The starting design was a 120-residue nanobody, modelled against methylated-DNA–protein-cysteine methyltransferase, a DNA repair protein. Every structure here was computed rather than measured, and each change in binding reflects how a prediction model rated that variant's interface.

Target sequence: MICFRNTRIGRIGIGVENGKVTSLYFENYDYDPKKVADSSMETPLHKNAFSQLDEYLAGNRKAFDLPLAPSGTEFMENVWAALLEIPYGKTACYQEVAVSVGSPKAVRAVGLANNRNPIPIFIPCHRVIGKNGKLVGFGGGLDLKQKLLDLERENAGFGQQKQF

Starting nanobody: DVQLVESGGGLVQPGGSLRLSCAASGDISRIFNMGWYRQAPGKQRELVATITSFGITDYADSVKGRFTISRDNAKNTVYLQMNSLRPEDTAVYYCNARVRRGRFNLVDYWGQGTLVTVSS

Folding the sequences together gives this model.
Amino acid sequence: MICFRNTRIGRIGIGVENGKVTSLYFENYDYDPKKVADSSMETPLHKNAFSQLDEYLAGNRKAFDLPLAPSGTEFMENVWAALLEIPYGKTACYQEVAVSVGSPKAVRAVGLANNRNPIPIFIPCHRVIGKNGKLVGFGGGLDLKQKLLDLERENAGFGQQKQF
Amino acid sequence: DVQLVESGGGLVQPGGSLRLSCAASGDISRIFNMGWYRQAPGKQRELVATITSFGITDYADSVKGRFTISRDNAKNTVYLQMNSLRPEDTAVYYCNARVRRGRFNLVDYWGQGTLVTVSS
């Protein structure tokens, strides 16, 4: 069941199934009315997920406490789980993620898995960048990816509070 | 089943240094993160430092610039170099390992702790 709200980063859909967050949609890039049913009925988990997203975008939250259930191949789910290790305000390159999941030669497959992340932001695929620091792919567009990275970098220091 | 063995705690004067060590053994094939937490008497356990399997570190604000975490993946051992120690750093320091069991099921393992006392 997918619910939408207006947020500081535009209209965002959050999908919940069986008491777990399964998806996050950016209206401009992922949302397709033919593929995704819109619902006006928010569950308590939808409300909590949107609240935590708002706190994160305000610079007041550095980690999410949400039950997640992304679905994909075993390899993709291993990659998504590894992304959760990347701390707020830090980044990893695709090679580092490949090493972390035990497949050091699978850099292209890691990139594909990162791009197919069904729950961006809550699973921080935006924290994976190219070895040269270049941004490669993000469901909300590269401009948003850079802004999320900038938000996190600015608020990782003690005593600094910035908003998106 | 994972076992964590800490060493390196002790008594030190303010401004001194200690190096903690934690070796992981047992079923260690899927250790994601290792780190250090501490607990002073009557307080809750708090994060000190973590390090991911690919070397990304994170620190509590209270220890940044004074403590350095490092990891030897071949030995599954994590180290905490503690410099410029202060009385408020006095606590039992616990090694932690987060291990993936299945898809998104993460299990925390804890060592027994090593006491660090900073006192003149």

Numbering runs sequentially along each chain, without an antibody scheme. The nanobody's three binding loops lay along a target helix and its surroundings. From CDR1, Phe32 touched the target's Ala81 and Glu85. From CDR2, Thr52, Phe54 and Ile56 gathered around the target's Pro87 and a neighbouring helix. CDR3 supplied Arg100, Arg103 and Phe104, covering the target from Glu77 to Ala81, while framework Asp61 met the target's Phe158. This design was our first reference, the one a candidate had to beat.

## Candidate 1: positions 33 and 54

We began with Asn33→Asp + Phe54→Leu. Asn33, in CDR1, only grazed the target's Glu85, whereas Phe54 rested against its Glu85, Ile86, Glu96 and Ser100. Predicted affinity fell. The model could not place the candidate reliably, and either mutation might have been responsible.

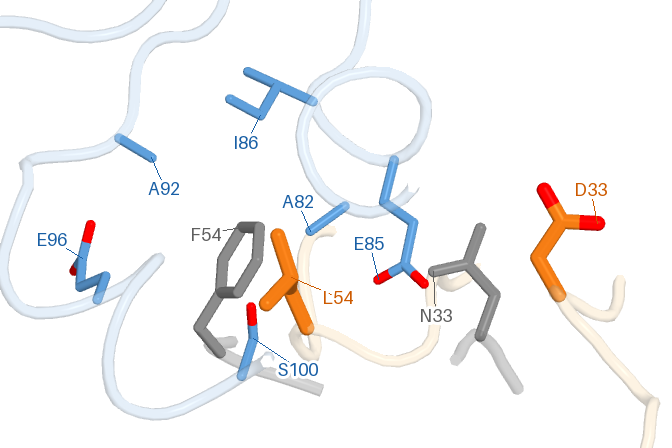
Phe54→Leu + Asn33→Asp near target Glu85, Ile86, Glu96 and Ser100, with old side chains gray, new ones orange and target residues blue. In every panel, a dashed line is a polar contact in that particular model; only those that persist from model to model count as bonds in the text.

## Candidate 2: position 104

Next came Phe104→Pro, replacing a CDR3 ring that lay against the target's Pro70, Glu77, Trp80 and Ala81. This was a poorer predicted binder, with no dependable pose. Proline is small and constrains the backbone, so it probably could not cover that largely nonpolar patch.

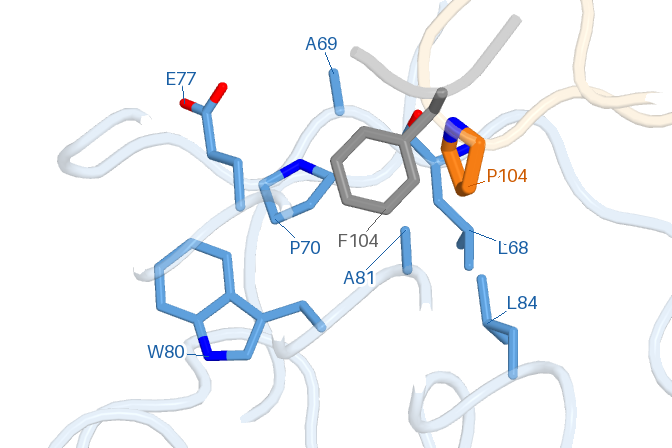
Phe104→Pro beside target Pro70, Glu77, Trp80 and Ala81.

## Candidate 3: positions 33, 54 and 100

Asn33→Asp + Phe54→Leu + Arg100→Phe revisited the first pair, near the target's Glu85, and also replaced an arginine touching its Ala81. The candidate ranked lower. Its placement was uncertain, and the three effects could not be separated.

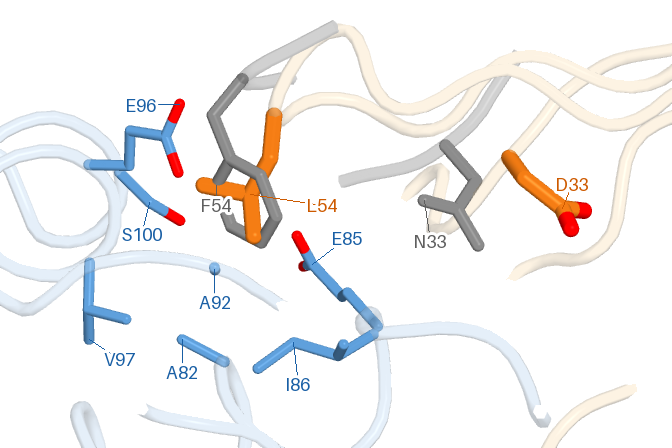
Phe54→Leu + Asn33→Asp near target Glu85, Ile86 and Glu96.

## Candidate 4: positions 54 and 104

Phe54→Tyr + Phe104→Met changed both rings, one at the target's Ile86 and the other at its Trp80. Predicted affinity was about level, and the reference stayed. Tyrosine keeps a ring and methionine remains hydrophobic, which may have helped, although no trustworthy pose supported that reading.

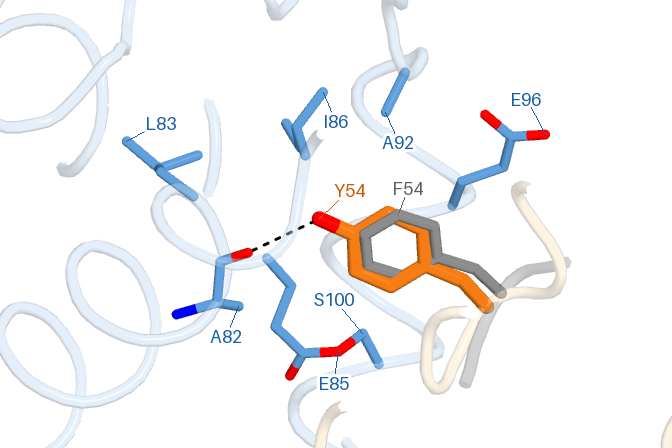
Phe54→Tyr near target Glu85, Ile86, Glu96 and Ser100.

## Candidate 5: position 103

With Arg103→Lys, we come to the CDR3 residue that formed a salt bridge with the target's Glu77. Predicted affinity rose, making this the new reference. Lysine kept both the bridge and the packing against Glu77, so the contacts did not explain its advantage.

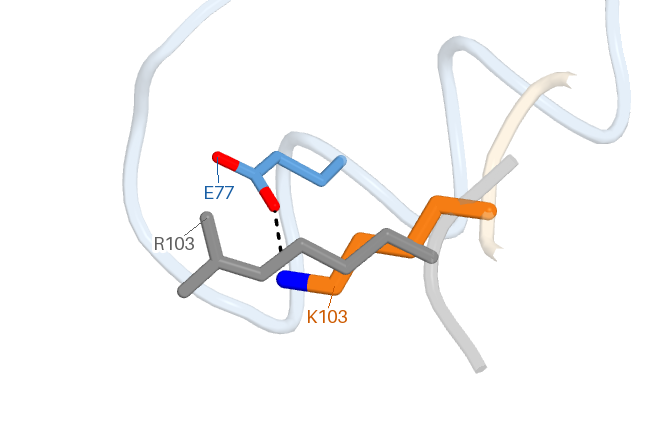
Arg103→Lys beside target Glu77.

## Candidate 6: position 54

In the current reference, the ring replaced by Phe54→Asn touched the target's Ile86, Val97 and Ser100. The result was a poorer predicted binder that the model could not position with confidence. A short polar amide was probably a weak substitute against those two hydrophobic side chains.

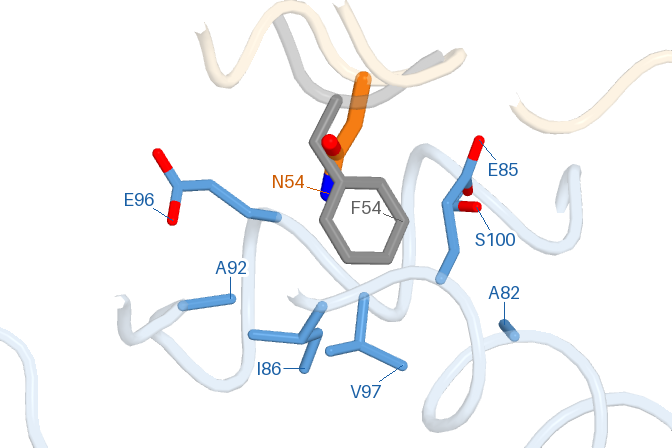
Phe54→Asn laid onto the earlier design's pose, near target Ile86, Val97 and Ser100.

## Candidate 7: positions 33 and 59

Consider Asn33→Asp + Tyr59→Thr. Asn33 still brushed the target's Glu85, and Tyr59, in CDR2, had no consistent contact. Predicted affinity fell sharply, and no reliable pose emerged. An aspartate near Glu85 could have been repelled, but this pair did not isolate that effect.

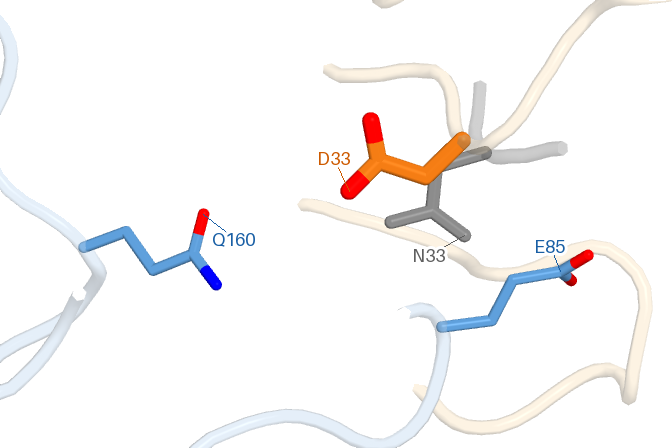
Asn33→Asp near target Glu85 and Gln160.

## Candidate 8: positions 32, 52 and 96

Phe32→Ile + Thr52→Tyr + Asn96→Glu touched all three loops. Phe32 had met the target's Ala81 and Glu85, Thr52 its Glu85 and Pro87, and Asn96 nothing consistently. The candidate ranked higher and became the reference.

The pose shifted. Ile32 retained the contact with Glu85, Tyr52 retained Pro87, and Glu96 formed a salt bridge with Lys162 in the target's tail. The nanobody's Ser53 traded a backbone hydrogen bond to Glu85 for packing against it. The new charge pair was a plausible contributor, but the credit belonged to the whole set.

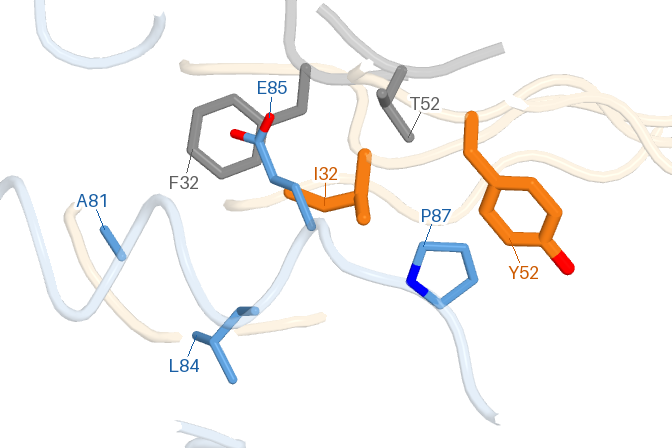
Phe32→Ile + Thr52→Tyr near target Ala81, Leu84, Glu85 and Pro87.

## Candidate 9: position 29

Ser29→Tyr altered a CDR1 residue with no stable hold on the target. It gave a better predicted binder and was carried forward. The tyrosine made no stable contact either, leaving the gain unexplained.

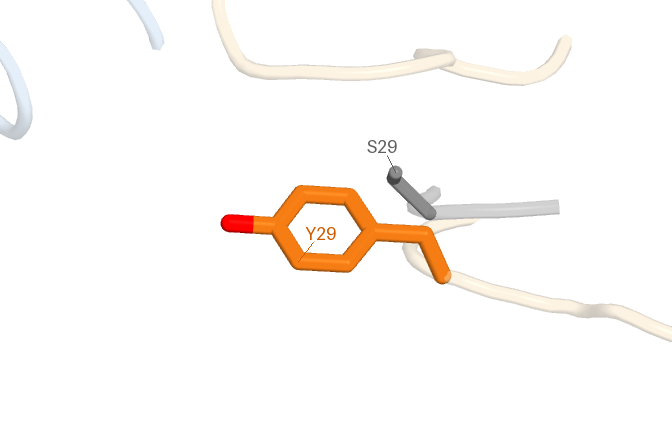
Ser29→Tyr, with no target residue close enough to be drawn.

## Candidate 10: position 30

One residue along, Arg30→Tyr replaced a salt-bridge partner of the target's Glu85. This candidate ranked far lower. Tyrosine packed against Glu85 and hydrogen-bonded to it, yet the charge pairing was gone. That suggests this acidic spot favored a positive partner over a merely polar one.

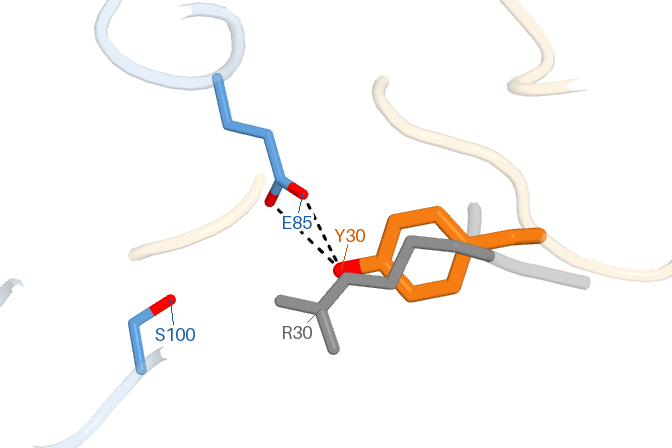
Arg30→Tyr near target Glu85 and Ser100.

## Candidate 11: positions 33 and 100

Now take Asn33→Asp + Arg100→Ser. Asn33 had no regular contact by this stage. Arg100 packed against the target's Ala81, hydrogen-bonded to its backbone and formed a salt bridge with Glu85. Predicted affinity rose, and both mutations entered the reference.

The new serine made no lasting contact, but Asp33 formed a salt bridge with the target's Lys162. The nanobody's Tyr29 gained a hydrogen bond to Asn78, and its Arg30 gained hydrogen bonds to the target's Ser100. Asp33 had appeared in three lower-ranked candidates, so perhaps it needed the shifted pose or the removal of Arg100. It was never tested alone.

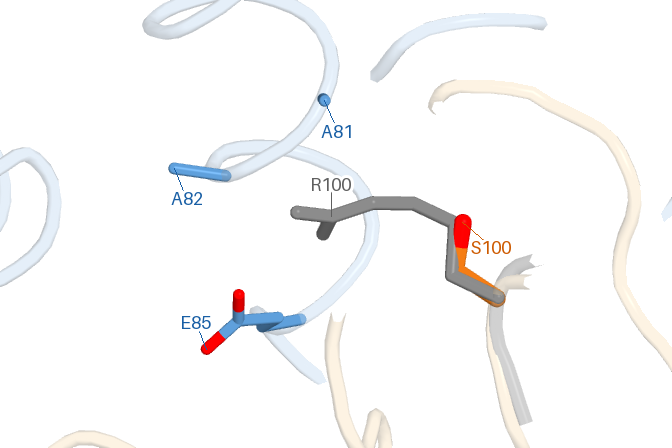
Arg100→Ser near target Ala81, Ala82 and Glu85.

## Candidate 12: position 54

Phe54→Leu returned, this time by itself. The ring now lay against the target's Glu85, Ile86, Ala92, Glu96 and Ser100. Predicted affinity fell. Leucine held none of those contacts steadily, suggesting that the site needed an aromatic ring's reach as well as hydrophobicity.

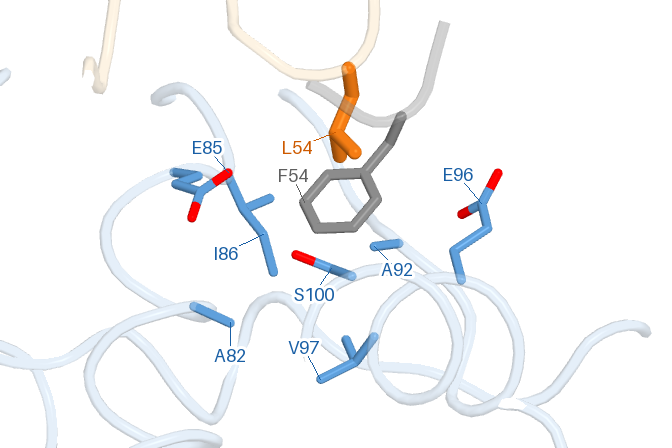
Phe54→Leu near target Glu85, Ile86, Ala92, Glu96 and Ser100.

## Candidate 13: position 59

Tyr59→Thr was also tried alone, at a residue that now skimmed the target's Phe158. The candidate ranked higher and took over as the reference. Threonine touched Phe158 just as lightly, so the contacts offered no reason. Its earlier showing alongside Asp33 had been a poor guide to its effect here.

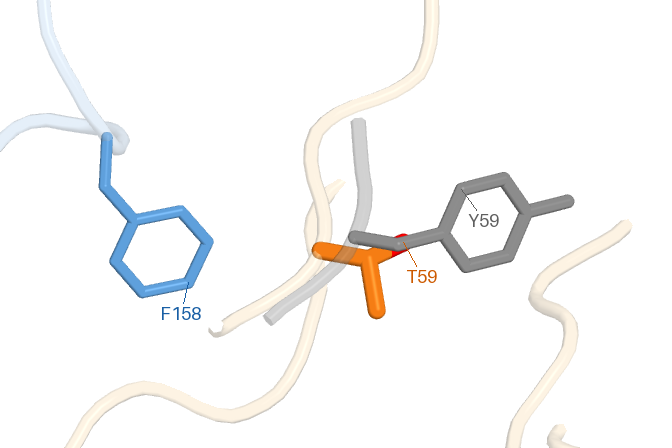
Tyr59→Thr near target Phe158.

## Candidate 14: position 99

Val99→Ile enlarged a CDR3 side chain that made no persistent contact. Predicted affinity was essentially unchanged, and we kept valine. Isoleucine likewise found no partner, though framework Leu47 lost a backbone hydrogen bond to the target's Gln161.

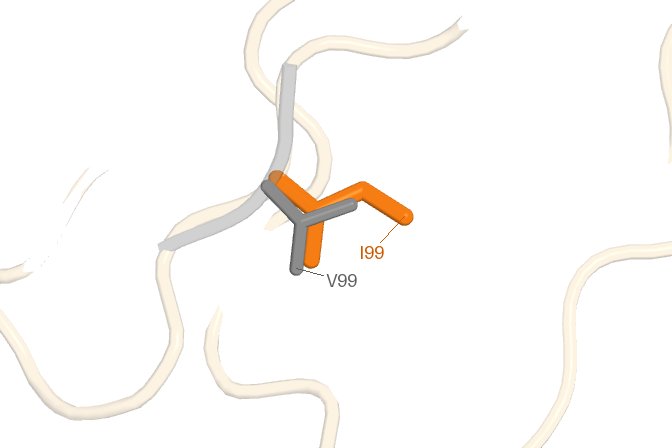
Val99→Ile, with no target residue near enough to be shown.

## Candidate 15: position 52

Tyr52→Met replaced the ring resting on the target's Pro87. It was a much poorer predicted binder. Methionine still touched Pro87, but three other nanobody residues lost contacts: Arg30 with Ala81, Ile32 with Leu84, and Tyr37 with the backbone of Lys162. The rigid ring may have braced the shifted pose in a way a flexible chain could not.

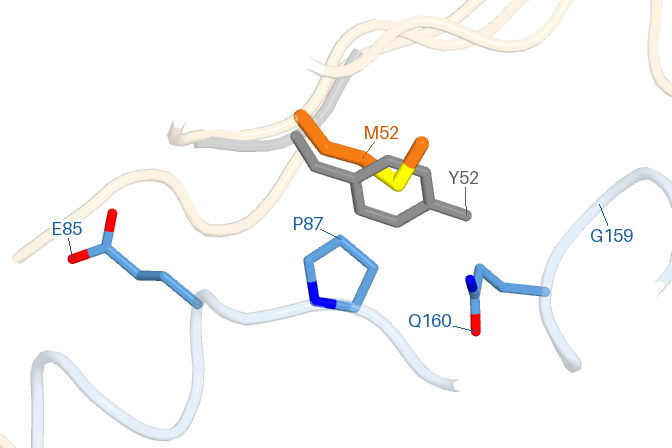
Tyr52→Met near target Glu85, Pro87, Gly159 and Gln160.

## What the predictions favor

The best design was candidate 13, which ranked far higher than the start and had a confidently predicted interface. It carried Ser29→Tyr + Phe32→Ile + Asn33→Asp + Thr52→Tyr + Tyr59→Thr + Asn96→Glu + Arg100→Ser + Arg103→Lys.

Final nanobody: DVQLVESGGGLVQPGGSLRLSCAASGDIYRIIDMGWYRQAPGKQRELVATIYSFGITDTADSVKGRFTISRDNAKNTVYLQMNSLRPEDTAVYYCEARVSRGKFNLVDYWGQGTLVTVSS

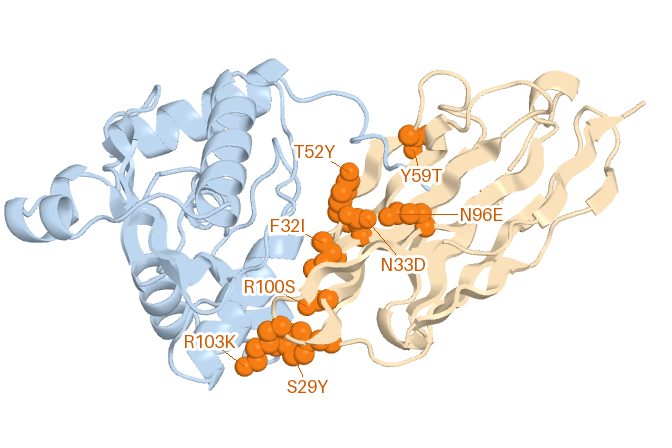
The whole final complex, with the target pale blue, the nanobody pale orange and side chains that differ from the start as orange spheres.

So what did this target want? The predictions favored large rings at three nanobody positions: Phe54 against the target's Ile86 and Ala92, Tyr52 on its Pro87, and Phe104 on the patch around its Trp80. They favored positive charges facing the helix's glutamates, with Arg30 at Glu85 and Lys103 at Glu77. In the tail, the target's Lys162 paired with Asp33 and Glu96, though neither mutation was isolated, while framework residues Leu47, Arg45 and Trp110 packed against Phe158 or Phe164.

The predictions argued against leucine or asparagine at nanobody position 54, proline at 104, methionine at 52 in the shifted pose, and trading the charge at 30 for tyrosine.